Mutations in a nanobody directed at a putative zinc-binding protein

The target was a putative zinc-binding protein from unclassified Methanomassiliicoccales, possibly a single domain of it.

Target sequence: MYIDEECNCNPGELMLFPCAGACNVGQLANDLTKEMTNRGIGKMACIAAVGGGGMMAINAAKGAKVILVVDGCPVGCARKILERNGIAPTLQVIVTDIGMKKTDTLSYSKEEMDKMFEYTLEKLRSVK

Starting nanobody, numbered sequentially along the chain: DVQLVESGGGLVQAGGSLRVSCAASGRIFIIYTIGWFRQAPGKEREFVAAIAWGSGRRYYADSVKGRFTISRDSAKNTVYLQMNSLKPEDTAVYYCAAAEPTPKPLEIKEEDVDYWGQGTQVTVSS

All structures and effects on binding described here were computed, not measured.

Design 1. The starting nanobody, as the first template, received tyrosine in place of Pro101, a CDR3 residue that rested on target Ile41 and Leu121. The mutation was predicted to leave binding about as it was. Tyrosine met the same two residues, although binder Thr102 and Lys104 lost their backbone hydrogen bonds to target Arg39. Either ring appeared able to cover this hydrophobic patch, and proline was retained.

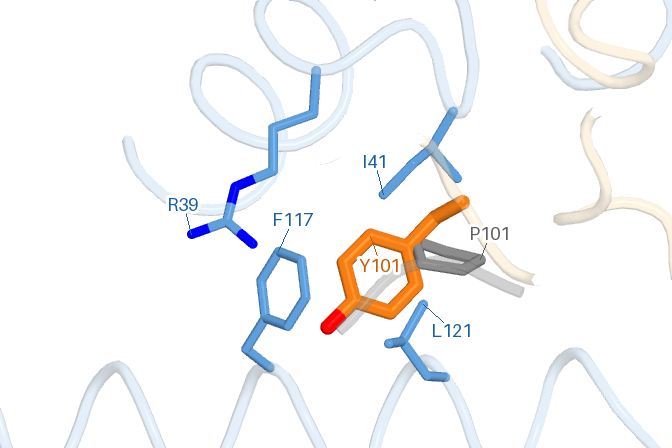
Tyrosine in place of Pro101 near target Ile41 and Leu121, with the old side chain gray, the new one orange and target residues blue. Only one of the repeated predictions is pictured each time, with dashes for its possible hydrogen bonds; some don't hold up in repeat predictions, and the text doesn't count them.

Design 2. Glutamate was put in place of Gly54 in CDR2, and serine in place of Thr102 in CDR3. Gly54 had formed backbone hydrogen bonds with target Glu13 and Leu14, and Thr102 one with target Arg39. As a result of the pair, much predicted affinity was lost. The binder could not be placed reliably. An acid beside target Glu13 may have been unfavorable, but the two mutations were not separated.

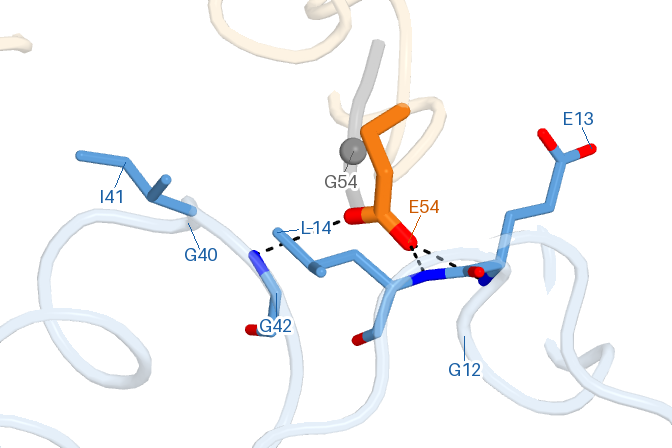
Glutamate in place of Gly54, with target Glu13, Leu14 and Gly40.

Design 3. Tyrosine was introduced in place of Ala52, which lay against target Gly40 from CDR2. The variant was a weaker predicted binder than the template. Tyrosine also reached target Ile41, while binder Pro103 lost contact with target Phe117. The large ring probably displaced CDR3 at a spot where the two backbones approached closely.

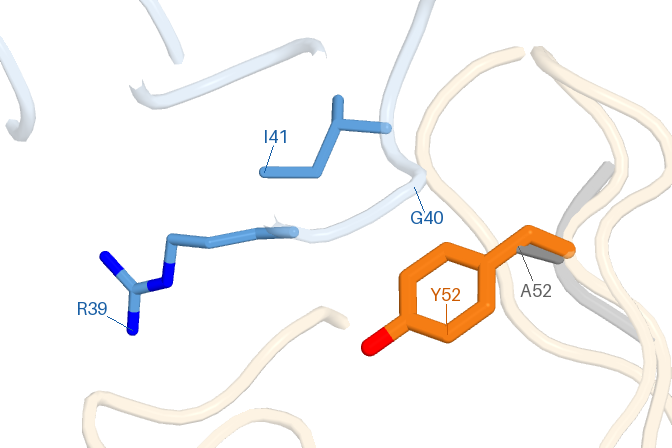
Tyrosine in place of Ala52, with target Arg39, Gly40 and Ile41.

Design 4. CDR2 received isoleucine in place of Ser55 and aspartate in place of Tyr59. Serine had touched target Gly40 and Gly42 and hydrogen-bonded to the Gly40 backbone; tyrosine had covered target Met1 and Ile3 and bonded to the Arg39 backbone. The predicted outcome was a large loss of affinity. No dependable binding geometry emerged. Removing two hydroxyl groups and setting a charge beside hydrophobic residues could both have contributed.

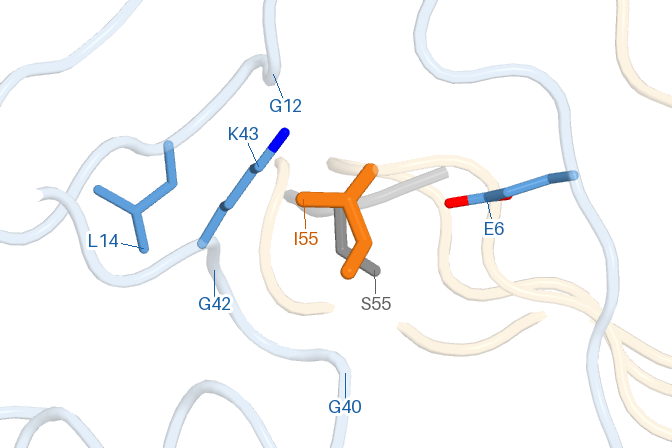
Isoleucine in place of Ser55, with target Gly40, Gly42 and Lys43.

Design 5. Isoleucine in place of Ser55, the hydrogen-bonding partner of target Gly40, was next tested alone. Predicted binding went down. Isoleucine kept a backbone-to-backbone bond with Gly40 and extended to target Lys43, but could not supply the hydroxyl, which probably mattered more. The milder loss than in design 4 suggested that aspartate at 59 had carried its own cost.

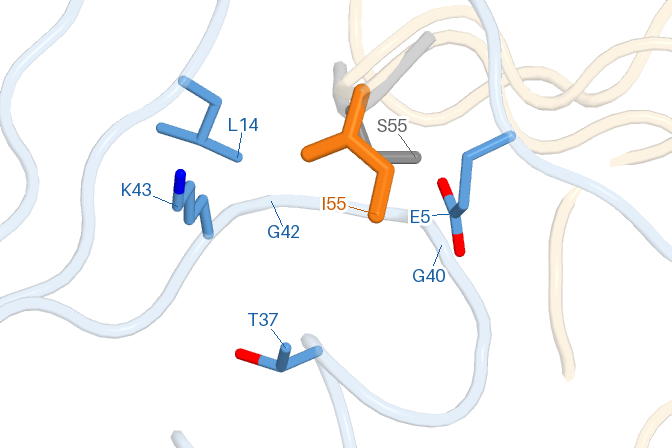
Isoleucine in place of Ser55, with target Thr37, Gly40 and Lys43.

Design 6. Isoleucine in place of Ser55 was combined with phenylalanine in place of Leu106, a CDR3 residue that lay along target Arg39. The combination was predicted to weaken binding. Its placement was too uncertain for contacts to be read. Phenylalanine evidently did not make up for the lost serine, and its own effect remained unknown.

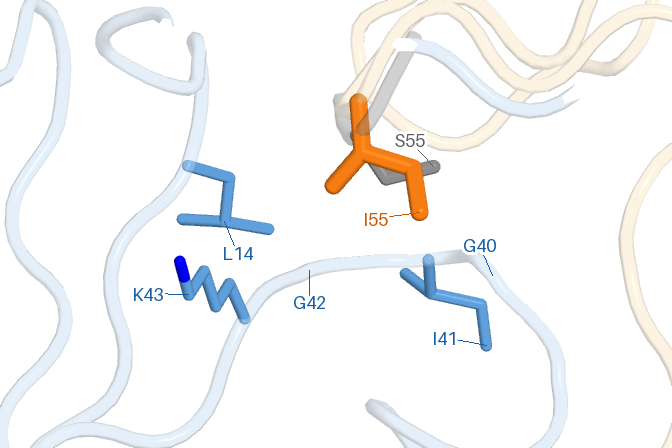
Isoleucine in place of Ser55, with target Leu14, Gly40 and Gly42.

Design 7. Leucine was put in place of Ile30 in CDR1, and phenylalanine in place of Ile108 in CDR3. Ile30 had contacted target Glu13, Leu14 and Val66, and Ile108 target Met1. With these mutations, predicted affinity was gained, and the design became the template. Both residues kept their partners, and binder Pro105 now met target Arg39. A closer hydrophobic fit, such as an aromatic ring against methionine, was plausible, but neither mutation could be credited alone.

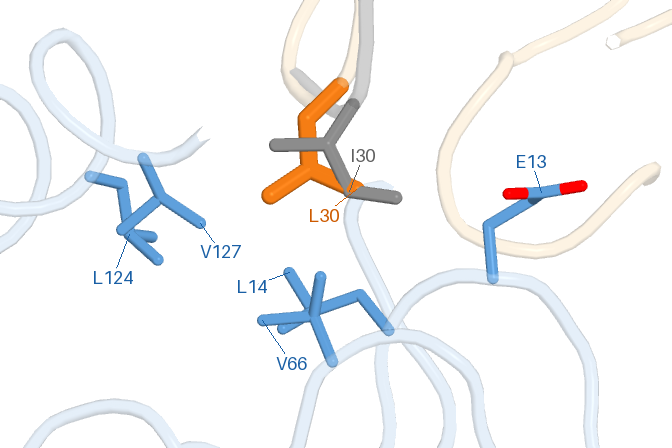
Leucine in place of Ile30, with target Glu13, Leu14 and Val66.

Design 8. Serine was introduced in place of Ala52, opposite target Gly40. The variant was about equal to the template in predicted binding and was not kept. Serine only grazed Gly40, while binder Trp53 gained a hydrogen bond to target Glu13. Taken with design 3, this suggested that small size mattered more than polarity here.

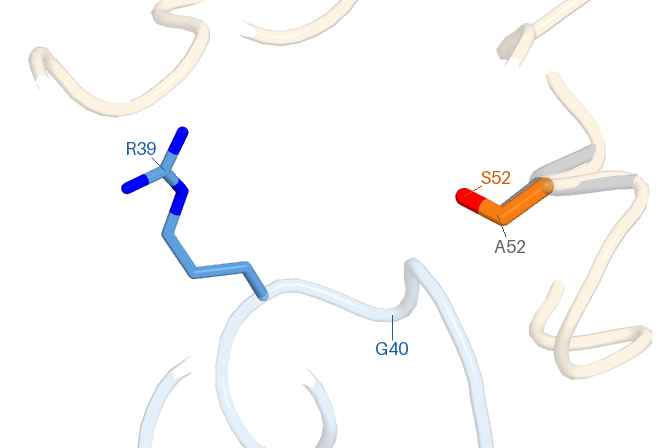
Serine in place of Ala52, with target Arg39 and Gly40.

Design 9. Glutamine was put in place of Gly54, whose backbone paired with target Glu13 and Leu14. A large loss of affinity was predicted. Glutamine touched both residues and bonded to the Leu14 backbone, but the backbone-to-backbone pairing disappeared, as did contacts from binder Ser55 to target Gly42 and binder Arg57 to target Thr37. Since this side chain was neutral, crowding offered a better common explanation for designs 2 and 9 than charge.

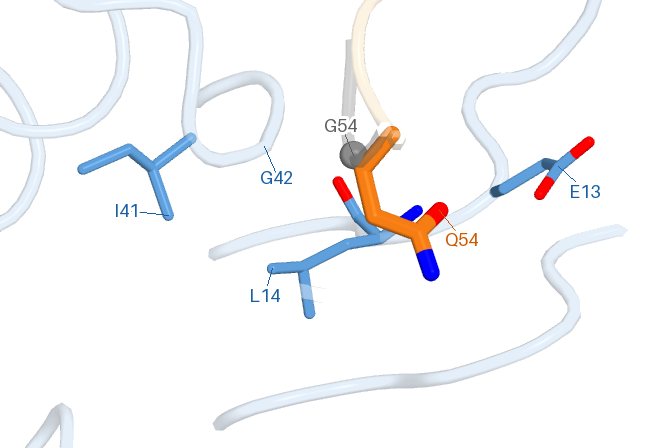
Glutamine in place of Gly54, with target Glu13, Leu14 and Gly42.

Design 10. CDR2 received proline in place of Gly56, which had only brushed target Glu6. Predicted binding fell. Proline contacted target Glu5, Glu6, Pro11 and Lys43 and formed a backbone hydrogen bond with Glu6. These additions did not explain the loss; the rigid ring may have strained a loop that relied on glycine's flexibility.

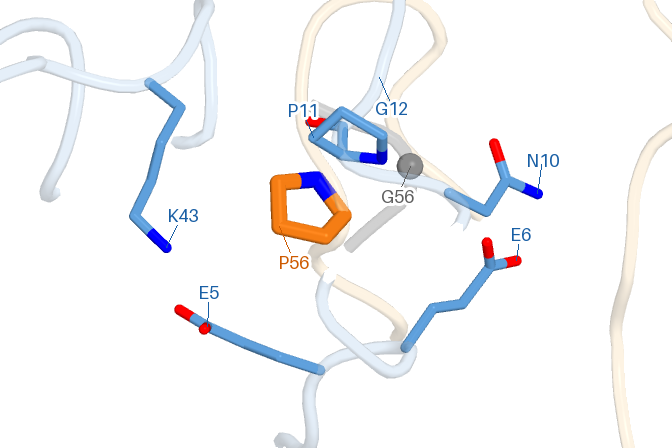
Proline in place of Gly56, with target Glu5, Glu6, Pro11 and Lys43.

Design 11. CDR1 received threonine in place of Ile28 and methionine in place of Tyr32. Isoleucine had leaned on target Arg125 and Lys128, whereas tyrosine had no consistent target contact. The pair was predicted to strengthen binding and was carried into the template. Threonine merely skimmed target Val127, methionine found no lasting partner, and binder Pro103 lost target Phe117. The contacts did not account for the gain, which may have reflected a change in loop shape.

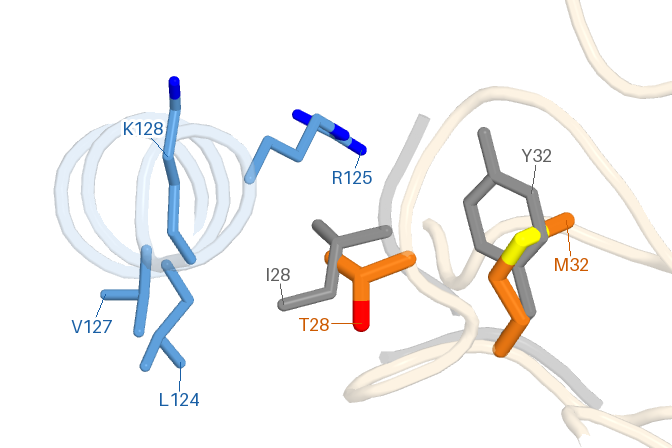
Threonine in place of Ile28 and methionine in place of Tyr32, with target Arg125, Val127 and Lys128.

Design 12. Isoleucine was put in place of Leu30, and threonine in place of Arg58 in CDR2. Leucine had contacted target Glu13, Val66 and Val127; arginine had held target Asp4 through a salt bridge and a backbone hydrogen bond. As a result, predicted affinity was lost. Isoleucine met Leu14 instead of Val127, and threonine hardly reached Asp4. The broken salt bridge was a likely cause, although the reversal at 30 may have contributed.

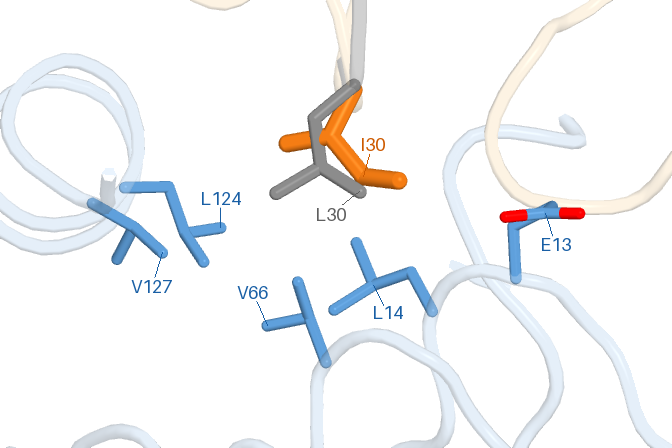
Isoleucine in place of Leu30, with target Glu13, Leu14, Val66 and Val127.

Design 13. Lysine in place of Arg58 was paired with isoleucine in place of Thr102, altering the partners of target Asp4 and Arg39, respectively. The variant was expected to bind more weakly than the template. Lysine made only faint contacts around Asp4, and isoleucine lost the backbone bond to Arg39. Positive charge alone apparently did not preserve the salt bridge, perhaps because arginine's broad guanidinium group suited the carboxylate better. Either mutation could have caused the decline.

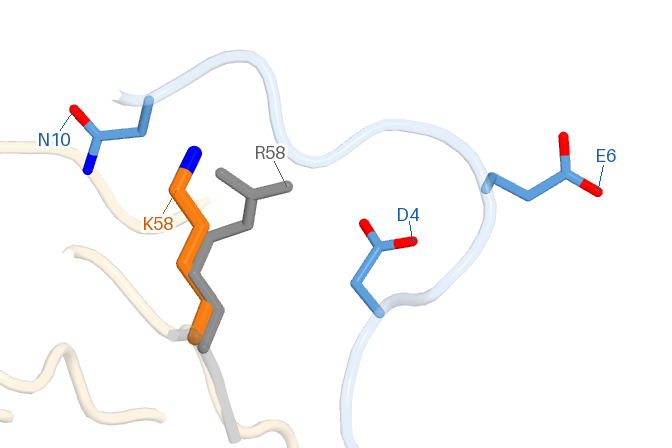
Lysine in place of Arg58, with target Asp4, Glu6 and Asn10.

Design 14. Leucine was introduced in place of Pro105, which sat against target Arg39 in CDR3. Essentially no change in affinity was predicted, and proline stayed. Leucine made the same contact, suggesting that either nonpolar side chain could lie along the arginine.

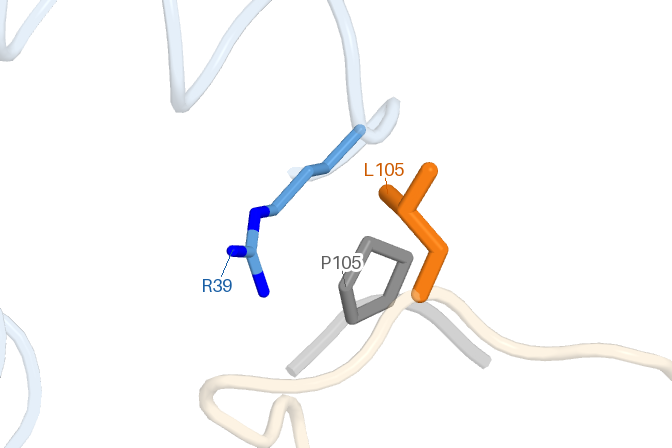
Leucine in place of Pro105, with target Arg39.

Design 15. Arginine was put in place of Pro103, a CDR3 residue that touched target Glu118 and formed a backbone hydrogen bond with target Arg39. Predicted binding went up, and the design became the template. Arginine kept that bond, rested on target Phe117 and formed salt bridges with target Glu35 and Asp114. Bridging two helical acids probably outweighed the repulsion from nearby Arg39.

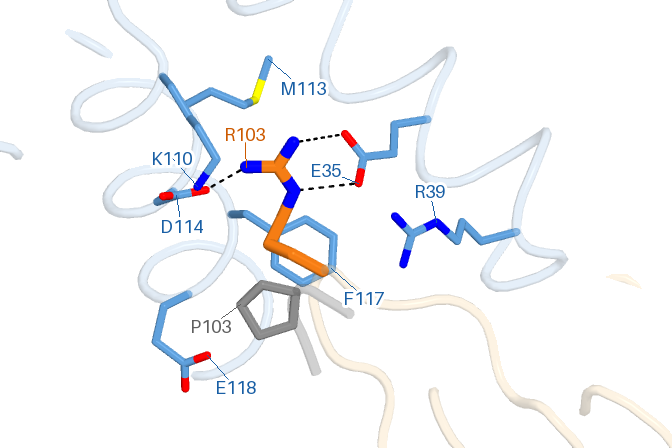
Arginine in place of Pro103, with target Glu35, Arg39, Asp114 and Phe117.

Design 16. Serine was put in place of both Gly54 and Lys104, whose backbones bonded to target Glu13 and Leu14 and to target Arg39, respectively. The mutations were predicted to weaken binding. Those bonds survived and Ser54 added others to target Gly40 and Gly42, while binder Pro105 lost Arg39. The contacts gave no clear explanation. Even a small side chain may have crowded position 54, but a cost at 104 could not be excluded.

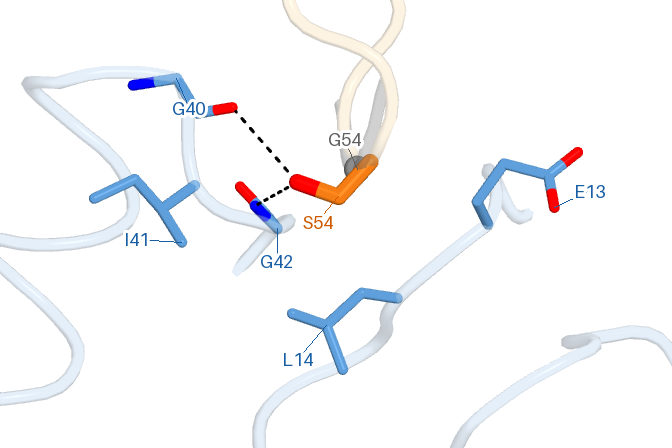
Serine in place of Gly54, with target Glu13, Leu14, Gly40 and Gly42.

Design 15 was the best overall, with a confidently modelled interface and far stronger predicted binding than the starting nanobody. It carried Thr28, Leu30, Met32, Arg103 and Phe108.

Final sequence: DVQLVESGGGLVQAGGSLRVSCAASGRTFLIMTIGWFRQAPGKEREFVAAIAWGSGRRYYADSVKGRFTISRDSAKNTVYLQMNSLKPEDTAVYYCAAAEPTRKPLEFKEEDVDYWGQGTQVTVSS

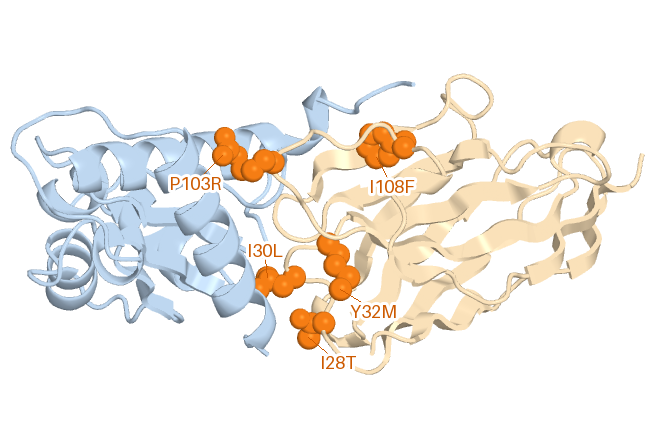
The final complex, with the target pale blue, the binder pale orange and side chains that differ from the start as orange spheres.

Overall, the predictions favored a compact CDR2 fitted closely to the target backbone: a small residue at 52, glycine at 54 and 56, and serine at 55 against target Gly40. They favored arginine at 103 between target Glu35 and Asp114 and, on evidence from paired mutations only, arginine at 58 for target Asp4 and tyrosine at 59 beside target Ile3. Largely nonpolar side chains suited binder positions 30, 31, 101 and 108, facing target Val66, Ile41, Leu121 and Met1, while the backbone of binder residues 102 to 104 held target Arg39. Thr28 and Met32 were favored together for unclear reasons, and positions 101 and 105 each tolerated a larger residue. The changes to avoid were bulk at 52 or 54, proline at 56 and loss of the hydroxyl at 55, even where they added contacts.